Biochemist: The target is a DUF3562 domain-containing protein from Thermomonosporaceae: MDTAAREKTAMNEVTARLMKAYGDTHGADEVAEAVSAIHHRFDGRPVRDFVPILVERDARRALSG

The starting binder is an antibody Fv: VH: QLQLQESGPGLVKPSETLTLTCTVSGGSNLDEYYVIVWIRQPPGKGLEWIGHISEGGFTNYNPSLKSRVTVSVDTSKNQFSLKLNSVAATDTALYYCARIFLEDDAVGMRIWGQGTLVTVSS VL: QSALTQPASVSGSPGQSITISCTGTSSDVGRSDYVSWYQQHPGKAPELMIYKVSTRPSGVSDRFSGSKSGNTASLTISGLQAEDEADYYCSSITSSGTTVFGGGTKLTVL

Predicted structure:
């Protein structure tokens, strides 16, 4: 499995976990938009291995505030 | 001030399951997102990465151990667990948990527990 | 996954500089800047000395420096001191997102 396919799978899992954790308080669209916006901040990074973990960390900070 | 402490049985019989717990203390739940790494070191030998788990349940594993290992998290207790099935003498080691240092998109294990020795013996 | 290759031992005299090598492949050390170095004294947990090839965490002496060329990373310790006598491990991340360690190097200060 190539790096892009692995990242896409991981990001789907991040979104699903965050929907479960925050979907009641923020609504599903707000959760999806936050994840997408934060993920986009890493578009220019040449090393992708921990992008899903970093996105999840930053999204949790954004959605808990 | 963040601290990690491993706990577990110390002695496990061959073919049984090893279960270890890593308890995180001294940090604020609101201030930090945890990524915990499990590492082991057989007596007199080098470090071997077992796997890692984020607080959200994102995992990756050492391919040589993946068929026997599961890591998990209970965020309500700030506890991370390691299960290693079907243990043998070669699983005798000092087991550590450590926290990944996520700064500026960088990765390193800055905070380590003291380690807990697990001996596999009849 | 491939182990990272380190010399089994290196030695130096107080005040000298020494270098420990860590050779991997284009799928780990050569792939990214995710290279770190750990110091381990007997009976103690490892301690992070260098991450991201050359960055020192706060509290680590500037006598420790790191570099990388191709598939080989290097840890250099200048002004060698007796307390530098320890085991040293490099670490990297593979193309599949897994962590690998080198086999370790015993540094002896003579």
């Amino acid at each position: 499995m190539d790096t892009a396919a692995r990242e896409k799978t991981a990001m789907n899992e991040v979104t699903a976990r965050l929907m479960k954790a925050y979907g009641d308080t923020h609504g599903a669209d707000e959760v999806a938009e936050a994840v997408s916006a934060i993920h986009h901040r890493f578009d220019g990074r040449p090393v992708r291995d921990f992008v899903p973990i970093l996105v999840e960390r930053d999204a949790r900070r954004a959605l808990s505030g | 001030q963040l601290q990690l402490q491993e706990s577990g049985p110390g002695l496990v019989k061959p073919s049984e399951t090893l279960t270890l717990t890593c308890t995180v203390s001294g940090g604020s739940n609101l201030d930090e997102y945890y990524v915990i790494v499990w590492i082991r070191q057989p007596p007199g030998k080098g470090l071997e990465w077992i796997g890692h788990i984020s607080e959200g349940g994102f995992t990756n594993y050492n391919p040589s151990l993946k068929s026997r290992v599961t890591v998990s998290v209970d965020t309500s207790k700030n506890q991370f667990s390691l299960k290693l099935n079907s243990v043998a003498a070669t699983d005798t080691a000092l087991y550590y948990c450590a926290r990944i240092f996520l700064e500026d998109d960088a990765v390193g294990m800055r905070i380590w527990g003291q380690g807990t020795l697990v001996t596999v013996s009849s | 996954q491939s182990a990272l290759t380190q010399p089994a031992s290196v030695s130096g005299s107080p005040g000298q500089s020494i270098t420990i090598s860590c050779t991997g492949t284009s799928s780990d050390v050569g792939r990214s800047d995710y290279v770190s170095w750990y110091q381990q004294h007997p009976g103690k947990a490892p301690e992070l000395m260098i991450y991201k090839v050359s960055t020192r965490p706060s509290g680590v002496s500037d006598r420790f420096s790191g570099s990388k060329s191709g598939n080989t990373a290097s840890l250099t310790i200048s002004g060698l001191q007796a307390e530098d006598e320890a085991d040293y491990y490099c670490s990297s991340i593979t193309s599949s997102g897994t962590t690998v360690f080198g086999g370790g190097t015993k540094l002896t200060v003579l």

Numbering runs sequentially along each chain. Binder residues carry VH or VL, and unprefixed residues are the target's. What is the site like?

Structural biologist: Every structure and binding outcome here is computed, not measured. The site has a hydrophobic patch, V47, F50, I53 and L54, among charged residues including R6, R17, R45, D49 and R57. Both antibody chains meet F50, while VH also reaches I53 and L54, and VL covers V47.

Biochemist: VL G97→Y would impair recognition of the target. True?

Structural biologist: True, predicted recognition is severely impaired. This CDR-L3 glycine only grazes R6, and the mutant cannot be placed reliably on the target. There may be too little room for a ring, though no contacts are available to confirm that. The starting design remains the current lead.

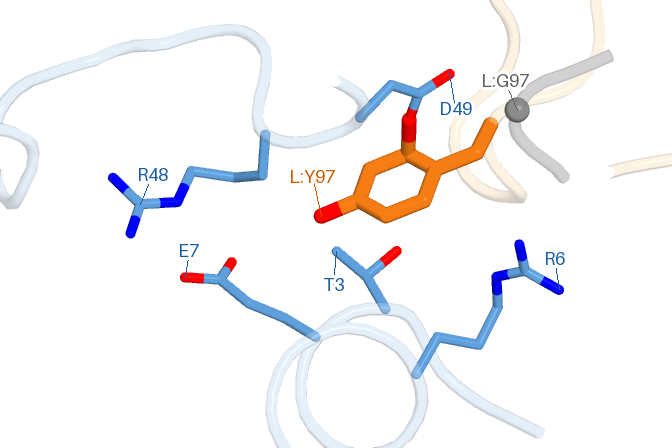
VL G97→Y near R6, R48 and D49, with the old residue gray, the new one orange and target residues blue. Only one of the repeated predictions is pictured each time, with dashes for its possible hydrogen bonds; only those that persist from model to model count as bonds in the text.

Biochemist: Suppose VH F58→T and VL D28→N are present. Would this be a poorer binder?

Structural biologist: No, a better one by prediction, and both mutations carry forward. In CDR-H2, VH F58 rests against A10 and I53. Threonine gives up A10, keeps I53 and hydrogen-bonds to R17. VH V35 also gains I53, while VH Y33 stops packing against E56. The new hydrogen bond may help, but I cannot exclude a contribution from VL position 28, although neither residue there makes steady contact.

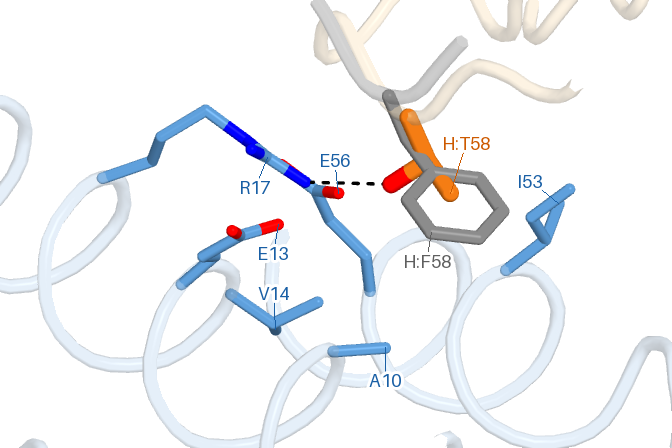
VH F58→T with A10, R17 and I53.

Biochemist: Does a mutant with VH G56→A, G57→L and T58→I hold on more tightly?

Structural biologist: Seemingly not; its modelled grip loosens greatly, so the current lead stays. VH positions 56 and 58 lose their hydrogen bonds to R17, the isoleucine lies against A10 and P52, and the leucine finds no lasting partner. The binder shifts, gaining hydrogen bonds to R60 and D49 but losing one to R57 and the salt bridge from VL R31 to D49. The loop may need its flexible glycines, but their effect is not isolated.

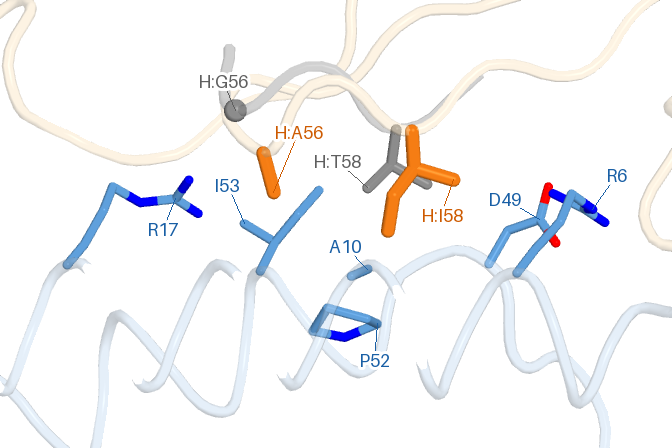
VH T58→I and G56→A near A10, R17 and P52, with the old binder laid onto the new pose.

Biochemist: Does combining VH Y33→F, VH T58→Y and VL R31→L give tighter binding than the current lead?

Structural biologist: Yes, tighter in the prediction, and this becomes the current lead. The pose shifts, and VH Y58 trades the R17 bond for hydrogen bonds to R6 and D49, packing against both as well as A10, P52 and I53. Tyrosine suits such a mixed surface, offering a broad ring and a polar tip. Nearby, the VH T59 backbone bonds to R6 and VH N60 to D49.

In CDR-H1, VH F33 loses the hydrogen bond to E56 but lies against I53, E56, R57 and R60. In CDR-L1, VL L31 exchanges the D49 salt bridge for nonpolar contact with P46 and V47, removing a positive charge near R6. Some CDR-L3 contacts with R6 and D49 go, as does that of VH V35 with I53. No single mutation can take the credit.

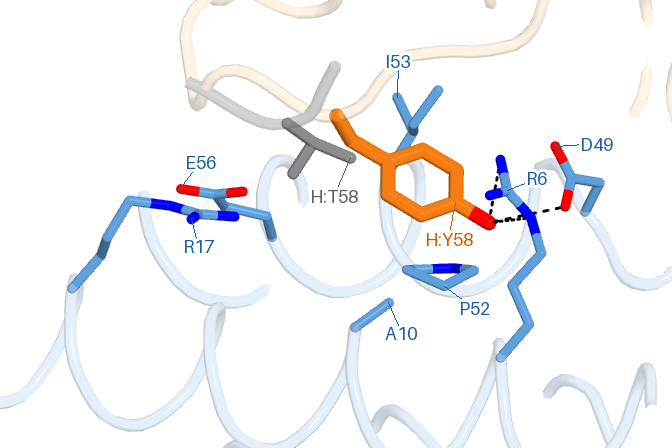
VH T58→Y with R6, A10, D49, P52 and I53.

Biochemist: Classify the effect of VH Y58→D on binding: increased, decreased or unchanged?

Structural biologist: Decreased, as computed, so tyrosine stays. Aspartate keeps I53 and forms a salt bridge with R17, but sits near the like charges of E13 and E56. The tyrosine's contacts with R6, A10, D49 and P52 disappear, along with the VH T59 bond to R6. The salt bridge apparently cannot repay those costs.

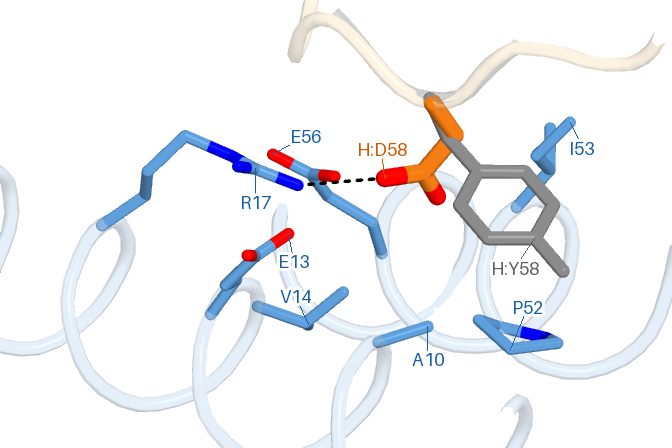
VH Y58→D with E13, R17, I53 and E56.

Biochemist: VH F33→Q with VH N60→H would impair recognition. True?

Structural biologist: True, recognition is expected to suffer, and neither is kept. Glutamine only brushes I53 and E56, leaving R57 and R60. Histidine rests against R6 and D49 but lacks the asparagine's hydrogen bond to D49. Either loss could outweigh the regained contact between VH V35 and I53.

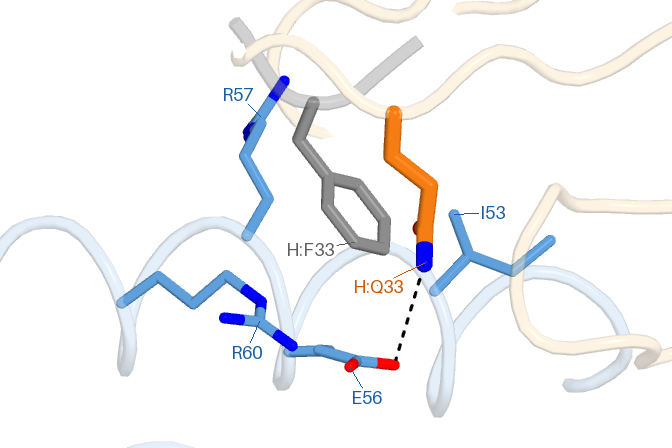
VH F33→Q with I53, E56, R57 and R60.

Biochemist: Suppose the current lead carries VH Y58→I and VL G97→N. Would it be a poorer binder?

Structural biologist: Yes, a far poorer one in the model, so both are dropped. The asparagine adds hydrogen bonds to the backbone of R48 and D49, where glycine contributes little. Isoleucine, however, loses I53 and the hydrogen bonds to R6 and D49. Elsewhere, some packing is gained, but VH S54 leaves I53, VH T59 loses its R6 bond and VL L31 leaves V47. Losing the tyrosine's network is a plausible cause, though replacing the glycine may also cost something.

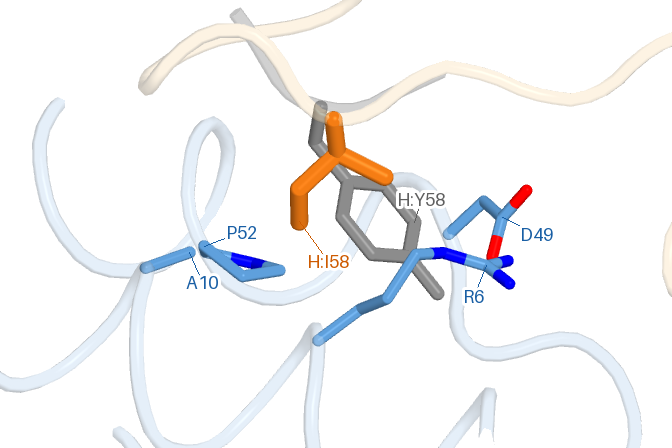
VH Y58→I near R6, A10, D49 and P52, with the old binder superimposed on the new pose.

Biochemist: Does the mutant with VH F33→G and VH D104→Y hold on more tightly?

Structural biologist: Seemingly not; its predicted grip stays similar, and the current lead stands. Glycine gives up nearly all the ring's contacts. In CDR-H3, VH D104 only skims L54 and R57, whereas tyrosine settles against F42 and R45, its backbone bonding to R45. VH E103 gains a salt bridge with R57, and VH V35 and VH L102 reach I53. Gains and losses may cancel.

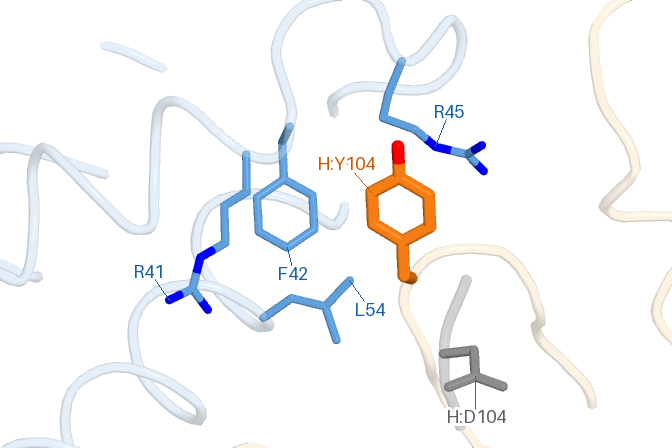
VH D104→Y near F42, R45 and L54, with the old binder laid onto the new pose.

Biochemist: With VH V35→Y, VH S54→G and VL L31→M, is binding tighter than in the current lead?

Structural biologist: No, it is predicted to be much weaker, and none is retained. In the current lead, VH V35 lies at the edge of I53, VH S54 sits against it, and VL L31 covers P46 and V47. The mutant has no dependable pose, so contacts cannot tell us which mutation matters.

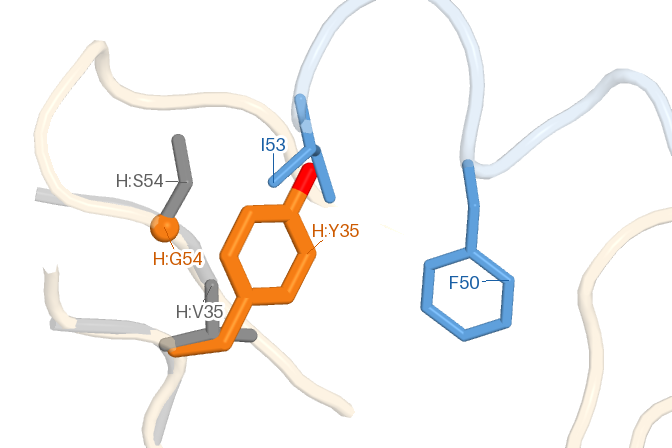
VH V35→Y and S54→G near F50 and I53, with the mutant laid onto the earlier design's pose.

Biochemist: How would you classify binding with VH S54→D, VH D105→S and VL L31→A?

Structural biologist: Sharply decreased in the prediction, so the current lead is unchanged. Each position loses packing: VH 54 against I53, VH 105 against R45, and VL 31 against P46 and V47. VH Y58 also loses I53 and its D49 hydrogen bond, and VL I93 leaves F50 as VH V35 reaches it. Shorter side chains and a charge beside I53 could both contribute.

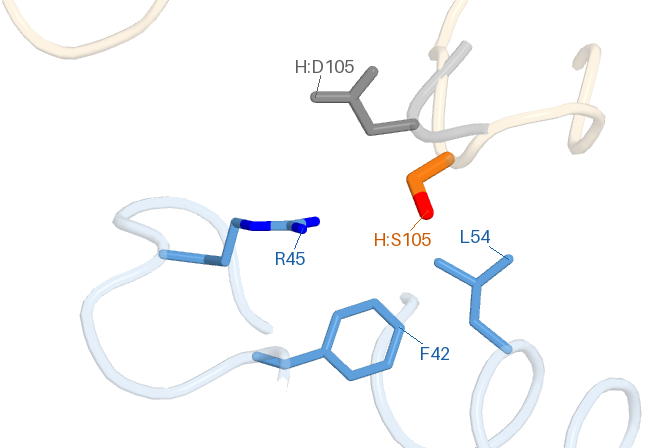
VH D105→S with F42, R45 and L54.

Biochemist: VH T59→P would impair recognition. True?

Structural biologist: Not true; predicted recognition improves, and proline joins the current lead. The backbone hydrogen bond to R6 persists, and VH V35 regains I53. That small difference hardly explains the result. Proline restricts the backbone and may steady CDR-H2 beside VH Y58, but that is an inference.

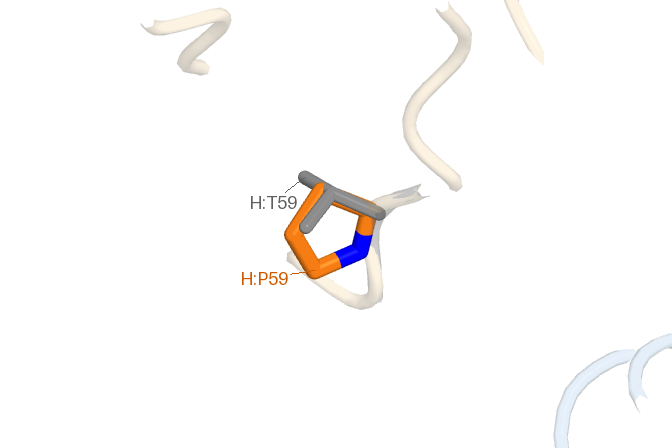
VH T59→P, with no target residue close enough to be drawn.

Biochemist: Suppose VH N60→Y, VH E103→D and VL I93→L are present. A poorer binder?

Structural biologist: Yes, a much poorer one as modelled, and all are set aside. Beforehand, VH N60 bonds to D49, VH E103 grazes R57, and VL I93 lies against V47 and F50. No trustworthy pose emerges for the mutant, leaving the cause open.

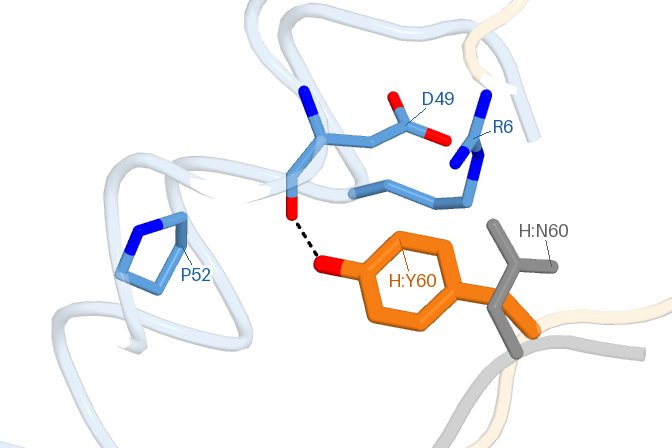
VH N60→Y with R6, D49 and P52.

Biochemist: Does the VH F33→L mutant hold on more tightly?

Structural biologist: Seemingly not; its computed grip loosens, so phenylalanine stays. Leucine still meets E56, R57 and R60 but misses I53, and the current lead's salt bridge from VH D105 to R57 is lost. The ring probably spans this helix better. Glycine is tolerated here, but in a mutant with new CDR-H3 contacts that may compensate.

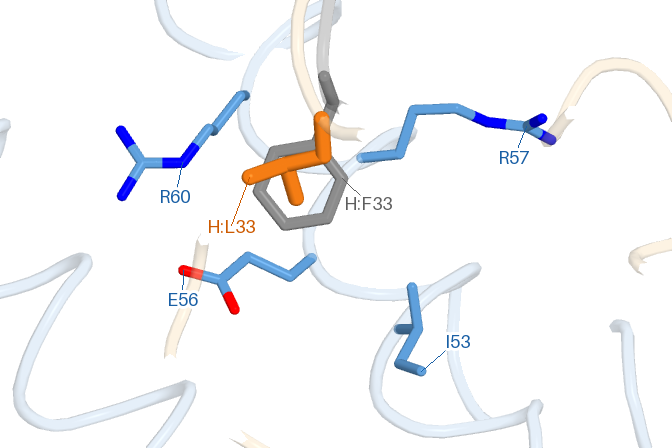
VH F33→L with I53, E56, R57 and R60.

Biochemist: Does the mutant with VL L31→G and VL S96→A bind more tightly than the current lead?

Structural biologist: No, far less tightly by prediction, and neither carries forward. Glycine abandons P46 and V47, and the VH D105 salt bridge to R57 goes again. VL position 96 has only a glancing contact with D49 either way, so the missing leucine is the likelier cause, though it is not isolated.

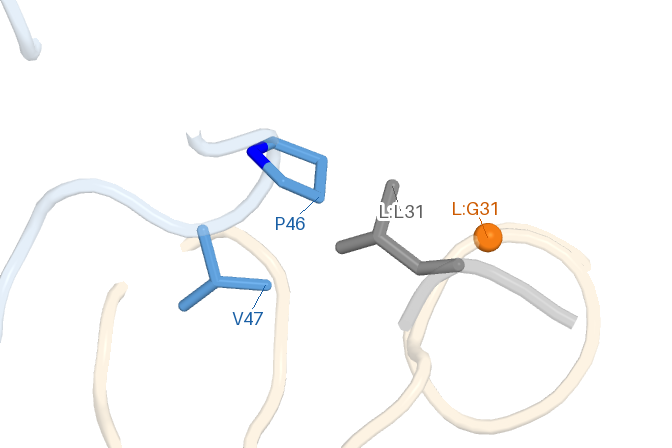
VL L31→G with P46 and V47.

Biochemist: Classify the effect on binding of VH Y58→W, N60→D and L102→D together.

Structural biologist: Greatly decreased, the prediction says, so none is adopted. The original residues hydrogen-bond to R6, D49 and R57, and VH L102 covers L54. The mutant's placement is too uncertain to read contacts from. Repulsion from D49, a charge against L54 and an oversized ring are all possibilities.

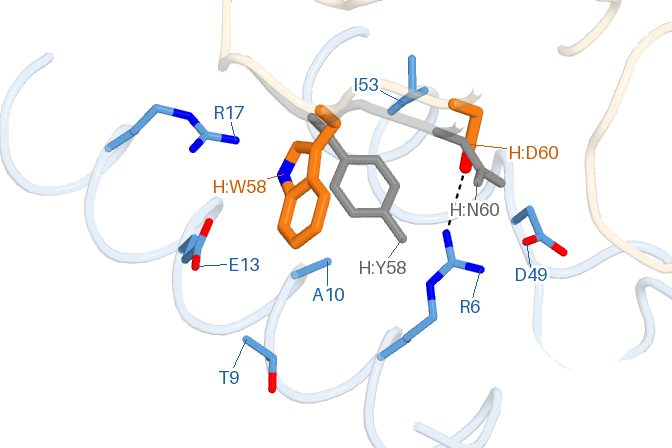
VH Y58→W and N60→D with R6, A10, D49 and I53.

Biochemist: Which design is best overall?

Structural biologist: The current lead, with VH Y33→F, F58→Y and T59→P, plus VL D28→N and R31→L. Its interface is confidently modelled, and it is predicted to bind far better than the start: VH: QLQLQESGPGLVKPSETLTLTCTVSGGSNLDEFYVIVWIRQPPGKGLEWIGHISEGGYPNYNPSLKSRVTVSVDTSKNQFSLKLNSVAATDTALYYCARIFLEDDAVGMRIWGQGTLVTVSS VL: QSALTQPASVSGSPGQSITISCTGTSSNVGLSDYVSWYQQHPGKAPELMIYKVSTRPSGVSDRFSGSKSGNTASLTISGLQAEDEADYYCSSITSSGTTVFGGGTKLTVL

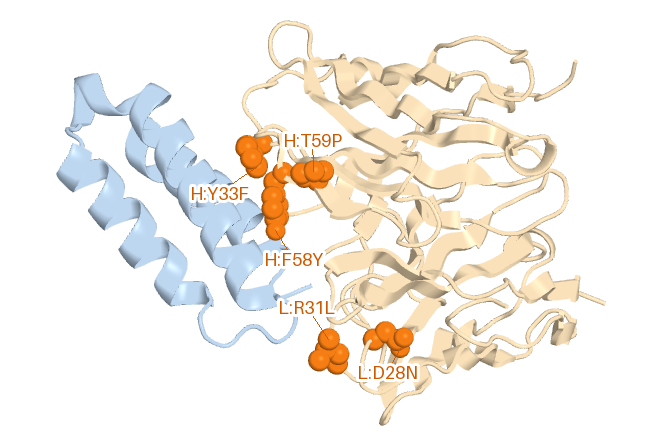
The final complex, with the target pale blue, the binder pale orange and side chains that differ from the start as orange spheres.

Biochemist: What does this target want from a binder?

Structural biologist: The predictions favor covering its hydrophobic patch while pairing with the surrounding charges. Single mutations support tyrosine over aspartate at VH 58, reaching R6, D49 and I53, proline over threonine at VH 59, and phenylalanine over leucine at VH 33. Combined mutations suggest leucine at VL 31 for P46 and V47, and a small, neutral hydrogen-bonding residue at VH 60 for D49. In the final model, VH H52, VH I100, VH V107 and VL I93 surround F50, VH L102 covers L54, and VH D105 pairs with R45 and R57.

The predictions disfavor a negative charge at VH 58 and tyrosine at VL 97. Less certainly, because those mutations come in groups, they argue against shrinking VL L31, replacing the glycines at VH 56 and 57, or putting acidic side chains against I53 and L54.